Scientist: How does a minibinder grip a site that mixes charged and greasy helical side chains with a strand's polar backbone? The target is a NIPSNAP family protein from Devosia ginsengisoli.

Target sequence: MFVEQRVYTLKPGATPAFLDYYEQNGRAVQIGHLGNPVGYYSTEIGPLNQMVMSWYYASLDERTRKRQQLASDPEWMAYLKHAREWVTTQHTTILKPAPFFTEHLQAYIHRGRKS

Starting binder, 71 residues: GLLSFGDDDEGMEIYRQLMNMEDELIKAIADADDPEEKARLQEQFQEVQRLFNPFLYFGEEFDADAFRALR

Co-folded model of the target and the binder:
Amino acid sequence: MFVEQRVYTLKPGATPAFLDYYEQNGRAVQIGHLGNPVGYYSTEIGPLNQMVMSWYYASLDERTRKRQQLASDPEWMAYLKHAREWVTTQHTTILKPAPFFTEHLQAYIHRGRKS
Amino acid sequence: GLLSFGDDDEGMEIYRQLMNMEDELIKAIADADDPEEKARLQEQFQEVQRLFNPFLYFGEEFDADAFRALR
């Protein structure tokens, strides 16, 4: 299992508008394809103007299939063309959950699917 | 040449090509058993990530020479 962490550096002051635009135009379609968001954060203290999204995947093959499916959706691509107006850089890290955290993470994902 | 906002189809194609390169490198790194090969692939991944910037793909700052050099 893996967690992909995506960090978006935004233009100064852009975080509220970016989050609102994502919620209104991107979140549902992204979740519809990727399935398992495990975090949405913005920097409160530290490197400012950053938004962090985290996604769970059971395998890297699953990640590739789902991301290619997302990139083929015209609604998502239309979202990206406008969302880029707020974003200056983006960085991706592929994380492996520590062994002692895997049960918590899987319980979180299972509960989210049931609700 | 410079990519303009009105030429979004070219920018979207470059974005897809870099996304595919990133995805292939992620899988190759996970599958590599040789530490030296894994380290080499990690360096390539970092170069692709440096170029993988939505503002660069759809703005004036796209480094086409660096993108070509990754091949």

Colleague: It has to reconcile charge pairing, nonpolar packing and hydrogen bonding. Every structure and outcome here is predicted, and none is measured. Each variant builds on, and is compared with, the best design so far, the reference.

Scientist: What does D23S do, in the binder's first helix?

Colleague: The modelled interface improves, making this the reference. Asp23 forms a salt bridge with target Arg63; serine hydrogen-bonds to it instead and packs against target Thr64. Elsewhere, binder Phe5 gains target Met77, while binder Asp8 stops packing against target Lys81.

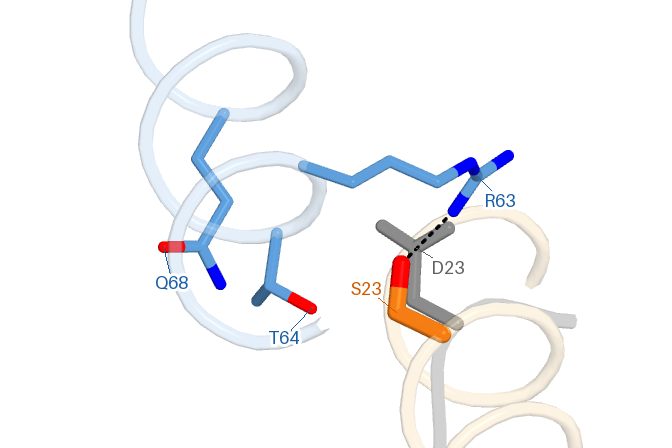
D23S, with the old side chain gray, the new orange, and target Arg63, Thr64 and Gln68 blue. The close-ups each come from a single predicted structure, whose polar contacts are dashed; a bond that most other predictions lack is treated as absent in the text.

Scientist: And D33T, in a loop?

Colleague: Predicted affinity holds level, so the reference stays. Neither side chain makes steady contact with the target.

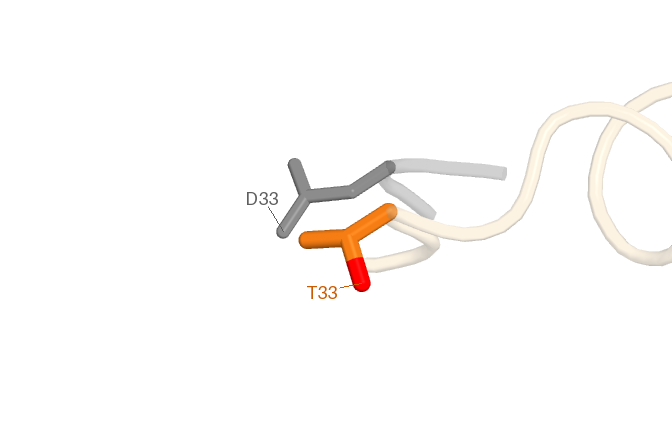
D33T, with no target residue near enough to draw.

Scientist: What about the loop replacement D7T, with Q49R and N53D in the second helix?

Colleague: That variant comes out behind in the prediction. In the reference, Asp7 pairs with target Lys81, while binder Gln49 and Asn53 hydrogen-bond to the target backbone at Thr92 and Gln90. The variant cannot be placed reliably, so its contacts are unknown and no single replacement takes the blame.

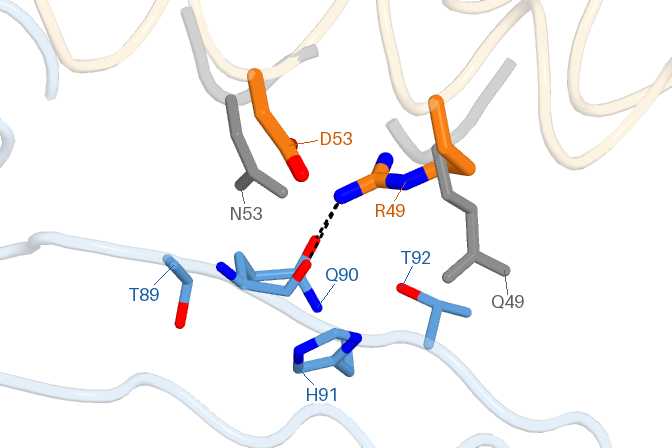
Q49R and N53D beside target Thr89, Gln90, His91 and Thr92.

Scientist: Suppose we combine Y15F and E22Q in the first helix with Y57F in a loop?

Colleague: The prediction is a draw, and none is kept. Phe15 still meets target Met77, and Gln22 turns a salt bridge with target Arg63 into a hydrogen bond. Phe57 gives up the tyrosine's packing against target Val87 and Thr88, only grazing Arg84.

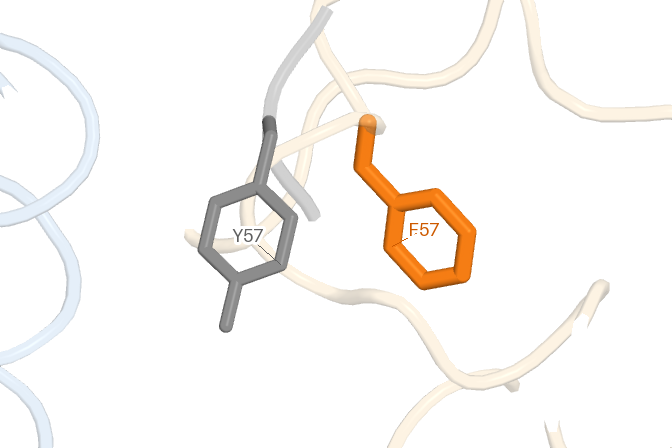
Y57F, with the old binder overlaid on the new pose and no target residue within drawing range.

Scientist: How does S23Q fare?

Colleague: Predicted affinity decreases, so serine stays. Glutamine retains packing against target Thr64 but loses the hydrogen bond to Arg63. A longer side chain may fit this spot less well.

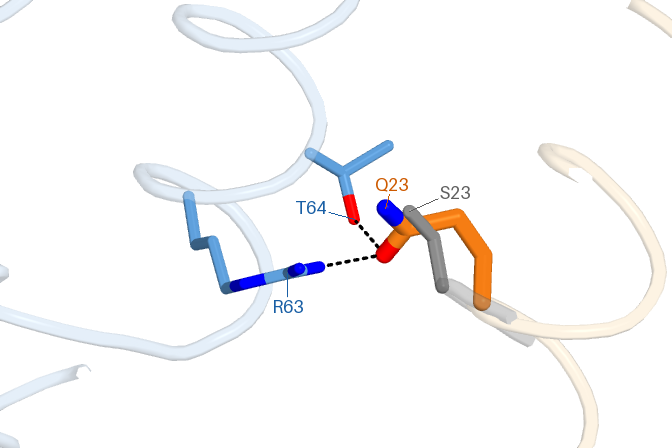
S23Q beside target Arg63 and Thr64.

Scientist: Take R16Y in the first helix, with P54A and L56M in the second.

Colleague: This comes out ahead in the prediction, and all three carry forward. Where Arg16 only brushes target Ala71, Tyr16 packs against it and hydrogen-bonds to its backbone. Met56 makes a backbone hydrogen bond to target Arg84, which leucine hardly reaches. Position 54 has no steady contact either way. The credit cannot be divided among them.

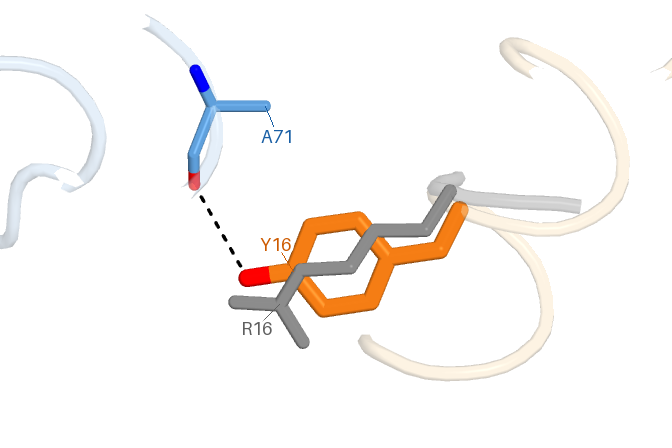
R16Y beside target Ala71.

Scientist: What happens with G6W, in the opening loop?

Colleague: The modelled interface is no better or worse, and glycine stays. Tryptophan lies against target Met77, Leu80 and Lys81, whereas glycine just skims Lys81. But binder Phe5 loses target Leu80, Lys81 and Arg84, so one ring seems merely to displace another.

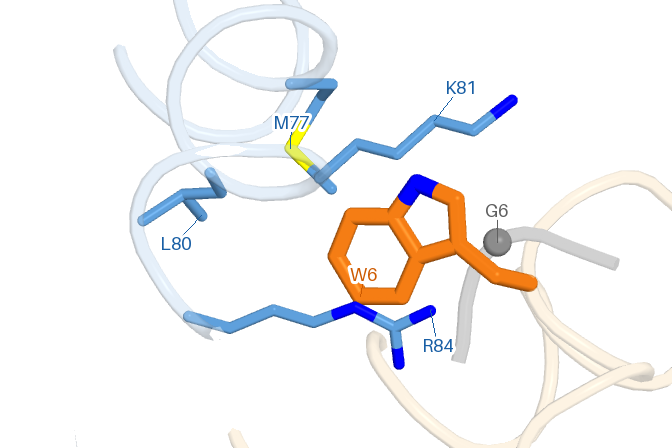
G6W among target Met77, Leu80, Lys81 and Arg84.

Scientist: And G6A with Y15M?

Colleague: They tie with the reference in the prediction and are dropped. Alanine, like glycine, scarcely reaches target Lys81, and methionine takes over the tyrosine's packing against target Met77.

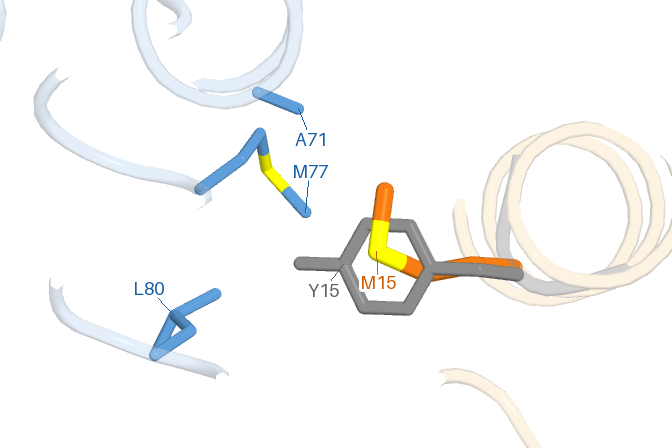
Y15M near target Ala71, Met77 and Leu80.

Scientist: What of S23Y with M56F, one in each helix?

Colleague: The modelled interface deteriorates sharply. Tyr23 trades serine's target partners, Arg63 and Thr64, for Leu60 and Asp61. The pose shifts, and binder Met12 and Tyr15 both lose target Met77. Phe56 keeps the backbone bond to target Arg84, so bulk at 23 is the likelier cause, though it isn't isolated.

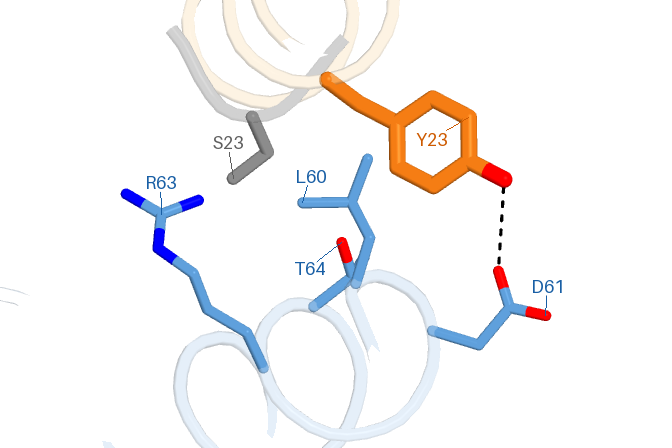
S23Y among target Leu60, Asp61, Arg63 and Thr64.

Scientist: What if S23D restores the original aspartate?

Colleague: Predicted affinity is about unchanged, so serine remains. Aspartate replaces serine's contacts with salt bridges to target Arg63 and Arg67, but binder Glu22 loses its own bridge to Arg63, perhaps through competition. Serine's earlier advantage doesn't show in this background.

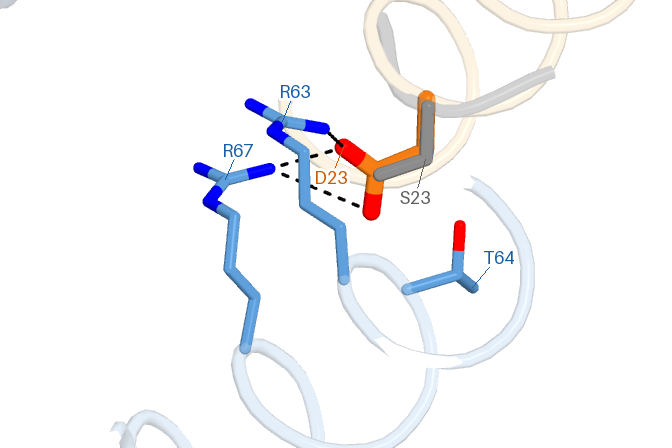
S23D beside target Arg63, Thr64 and Arg67.

Scientist: How about G6D?

Colleague: It finishes level in the prediction and isn't adopted. Aspartate adds a salt bridge to target Arg84 that glycine cannot make. Exposed ion pairs often gain little over contact with water, which may apply here.

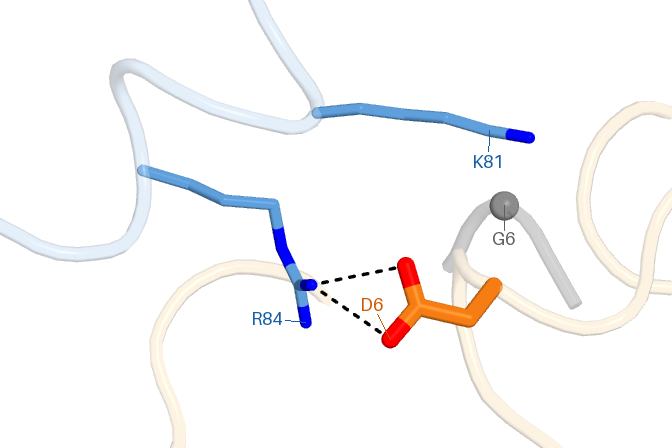
G6D near target Lys81 and Arg84.

Scientist: And M12E, in the first helix, with Y57N?

Colleague: Predicted affinity hardly moves, and the reference stands. Glu12 preserves packing against target Met77 and adds a salt bridge to Lys81. Asn57 abandons the tyrosine's broad contact with target Arg84 and Val87 through Gln90. A gain may be masking a loss.

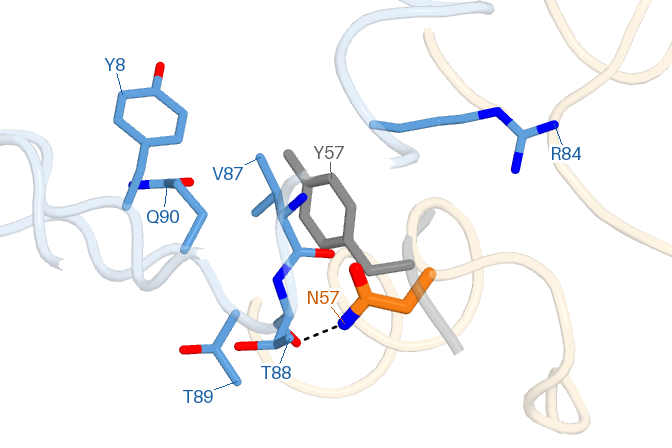
Y57N with target Tyr8, Arg84 and Val87 through Gln90.

Scientist: What do the loop replacements F5T and Y57I do together?

Colleague: They fall behind in the prediction. Phe5 covers target Met77, Leu80, Lys81 and Arg84, while threonine holds none steadily. Ile57 keeps target Val87, Thr88 and Thr89 but loses Arg84 and Gln90. Since other variants tolerate losing Tyr57, I suspect the missing Phe5 ring, without proof.

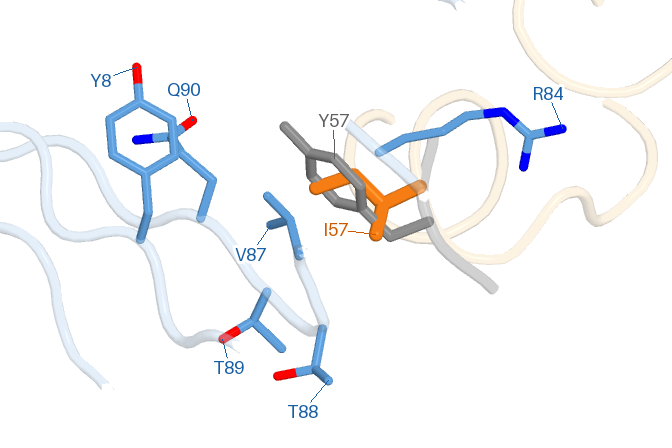
Y57I with target Tyr8, Arg84 and Val87 through Gln90.

Scientist: What about F45L, in the second helix?

Colleague: The modelled interface holds steady, and phenylalanine stays. It only grazes target Thr92, so leucine's lack of contact probably costs little.

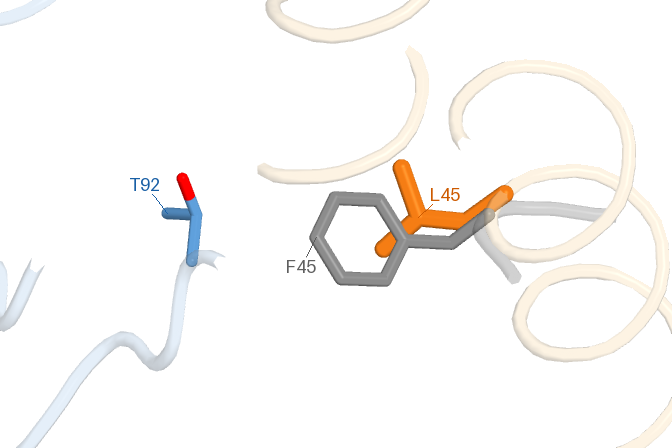
F45L near target Thr92.

Scientist: And N20G in the first helix, with N53S?

Colleague: Predicted affinity increases, and this becomes the reference. Gly20 forfeits a hydrogen bond to target Gln68. Ser53 keeps asparagine's bond to the backbone of target Gln90 but loses packing against Thr89. Meanwhile, binder Gln49 gains a hydrogen bond to target His91 and packing against Thr92, though binder Ser23 loses its bond to target Arg63. Smaller side chains may let the binder settle against the strand, but neither replacement is tested alone.

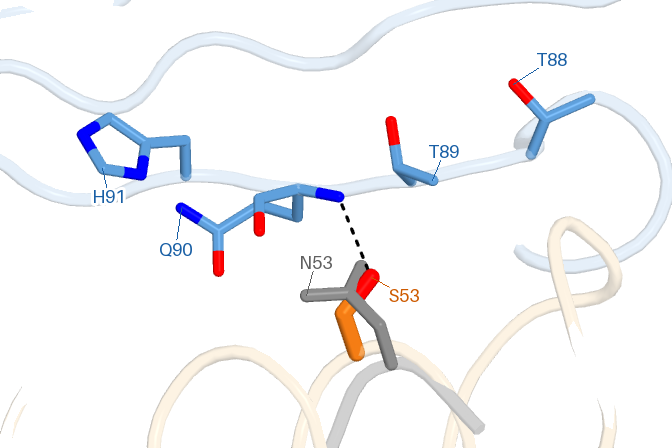
N53S beside target Thr88, Thr89, Gln90 and His91.

Scientist: How do G6D, F58K and G59T, all in loops, compare?

Colleague: They come out even in the prediction and aren't retained. Asp6 again pairs with target Arg84, and Thr59 keeps a hydrogen bond to the backbone of target Thr88 while adding packing. Lys58 swaps phenylalanine's packing against target Arg84 and Glu85 for a positive charge near that arginine, possibly cancelling any gain.

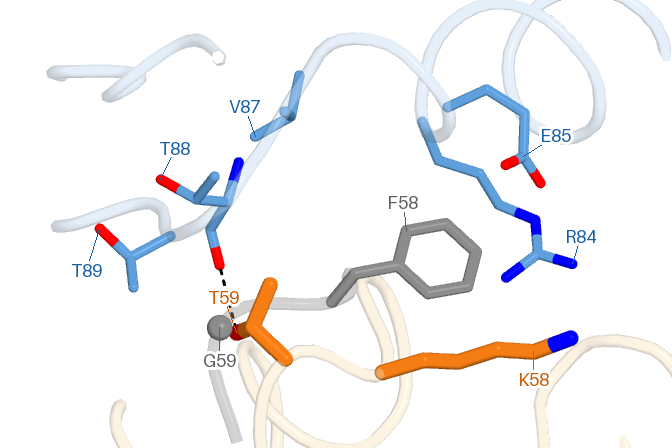
F58K and G59T with target Arg84, Glu85, Val87, Thr88 and Thr89.

Scientist: Consider Y15Q and I26M in the first helix, plus F58I.

Colleague: Here the modelled interface deteriorates. Gln15 loses target Met77, Met26 keeps target Ile94 but exchanges Leu60 for Arg63, and Ile58 leaves target Arg84 and Glu85. Binder Tyr16 also lets go of target Ala71. Any of these losses could contribute.

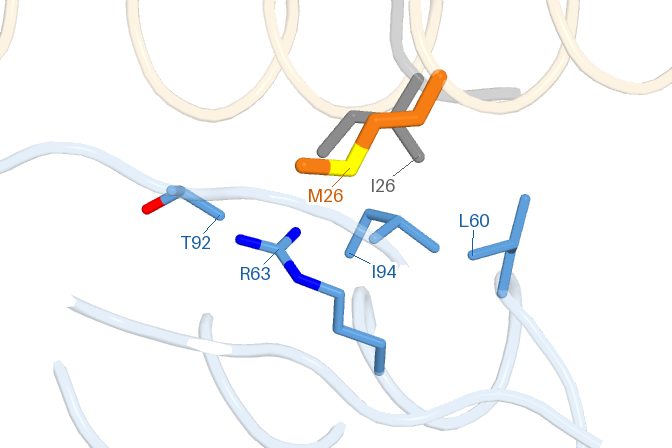
I26M among target Leu60, Arg63, Thr92 and Ile94.

Scientist: And K27H, in the first helix?

Colleague: There is no real change in predicted affinity, so lysine stays. Its salt bridge with target Asp61 gives way to histidine's packing against target Leu60 and Asp61 and a hydrogen bond to Thr64, apparently a fair exchange.

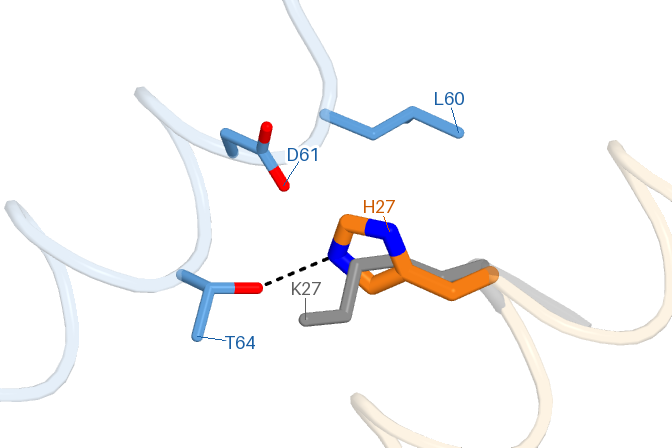
K27H beside target Leu60, Asp61 and Thr64.

Scientist: Which design is best overall?

Colleague: The one carrying D23S, R16Y, P54A, L56M, N20G and N53S. It comes out far ahead of the start in the prediction, with a confidently modelled interface.

Its sequence: GLLSFGDDDEGMEIYYQLMGMESELIKAIADADDPEEKARLQEQFQEVQRLFSAFMYFGEEFDADAFRALR

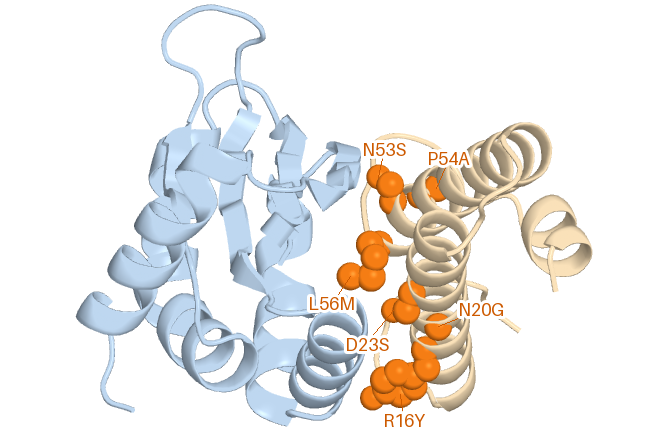
The final complex, target pale blue and binder pale orange, with side chains changed from the start as orange spheres.

Scientist: So what does this target want from a binder?

Colleague: The predictions favor nonpolar cover for its helices: binder Phe5, Met12 and Tyr15 around target Met77, binder Tyr16 and Met19 on target Ala71, and binder Ile26 between target Leu60 and the strand's Ile94. Phenylalanine or methionine also seems acceptable at 15. Binder Glu22 and Lys27 complement target Arg63 and Asp61, although variants without those salt bridges hold level.

Along the target's strand, they favor hydrogen bonds to its backbone from binder Gln49, Ser53 and Gly59, with binder Tyr57 and Phe58 packing nearby. Binder position 23 does best small and polar, as serine or aspartate.

They argue against longer or bulkier residues at 23 and, less certainly because the replacements come in groups, against removing the ring at 5, thinning the packing at 15 and 58 together, or putting charges at 49 and 53. Extra contacts from position 6 bring no predicted gain.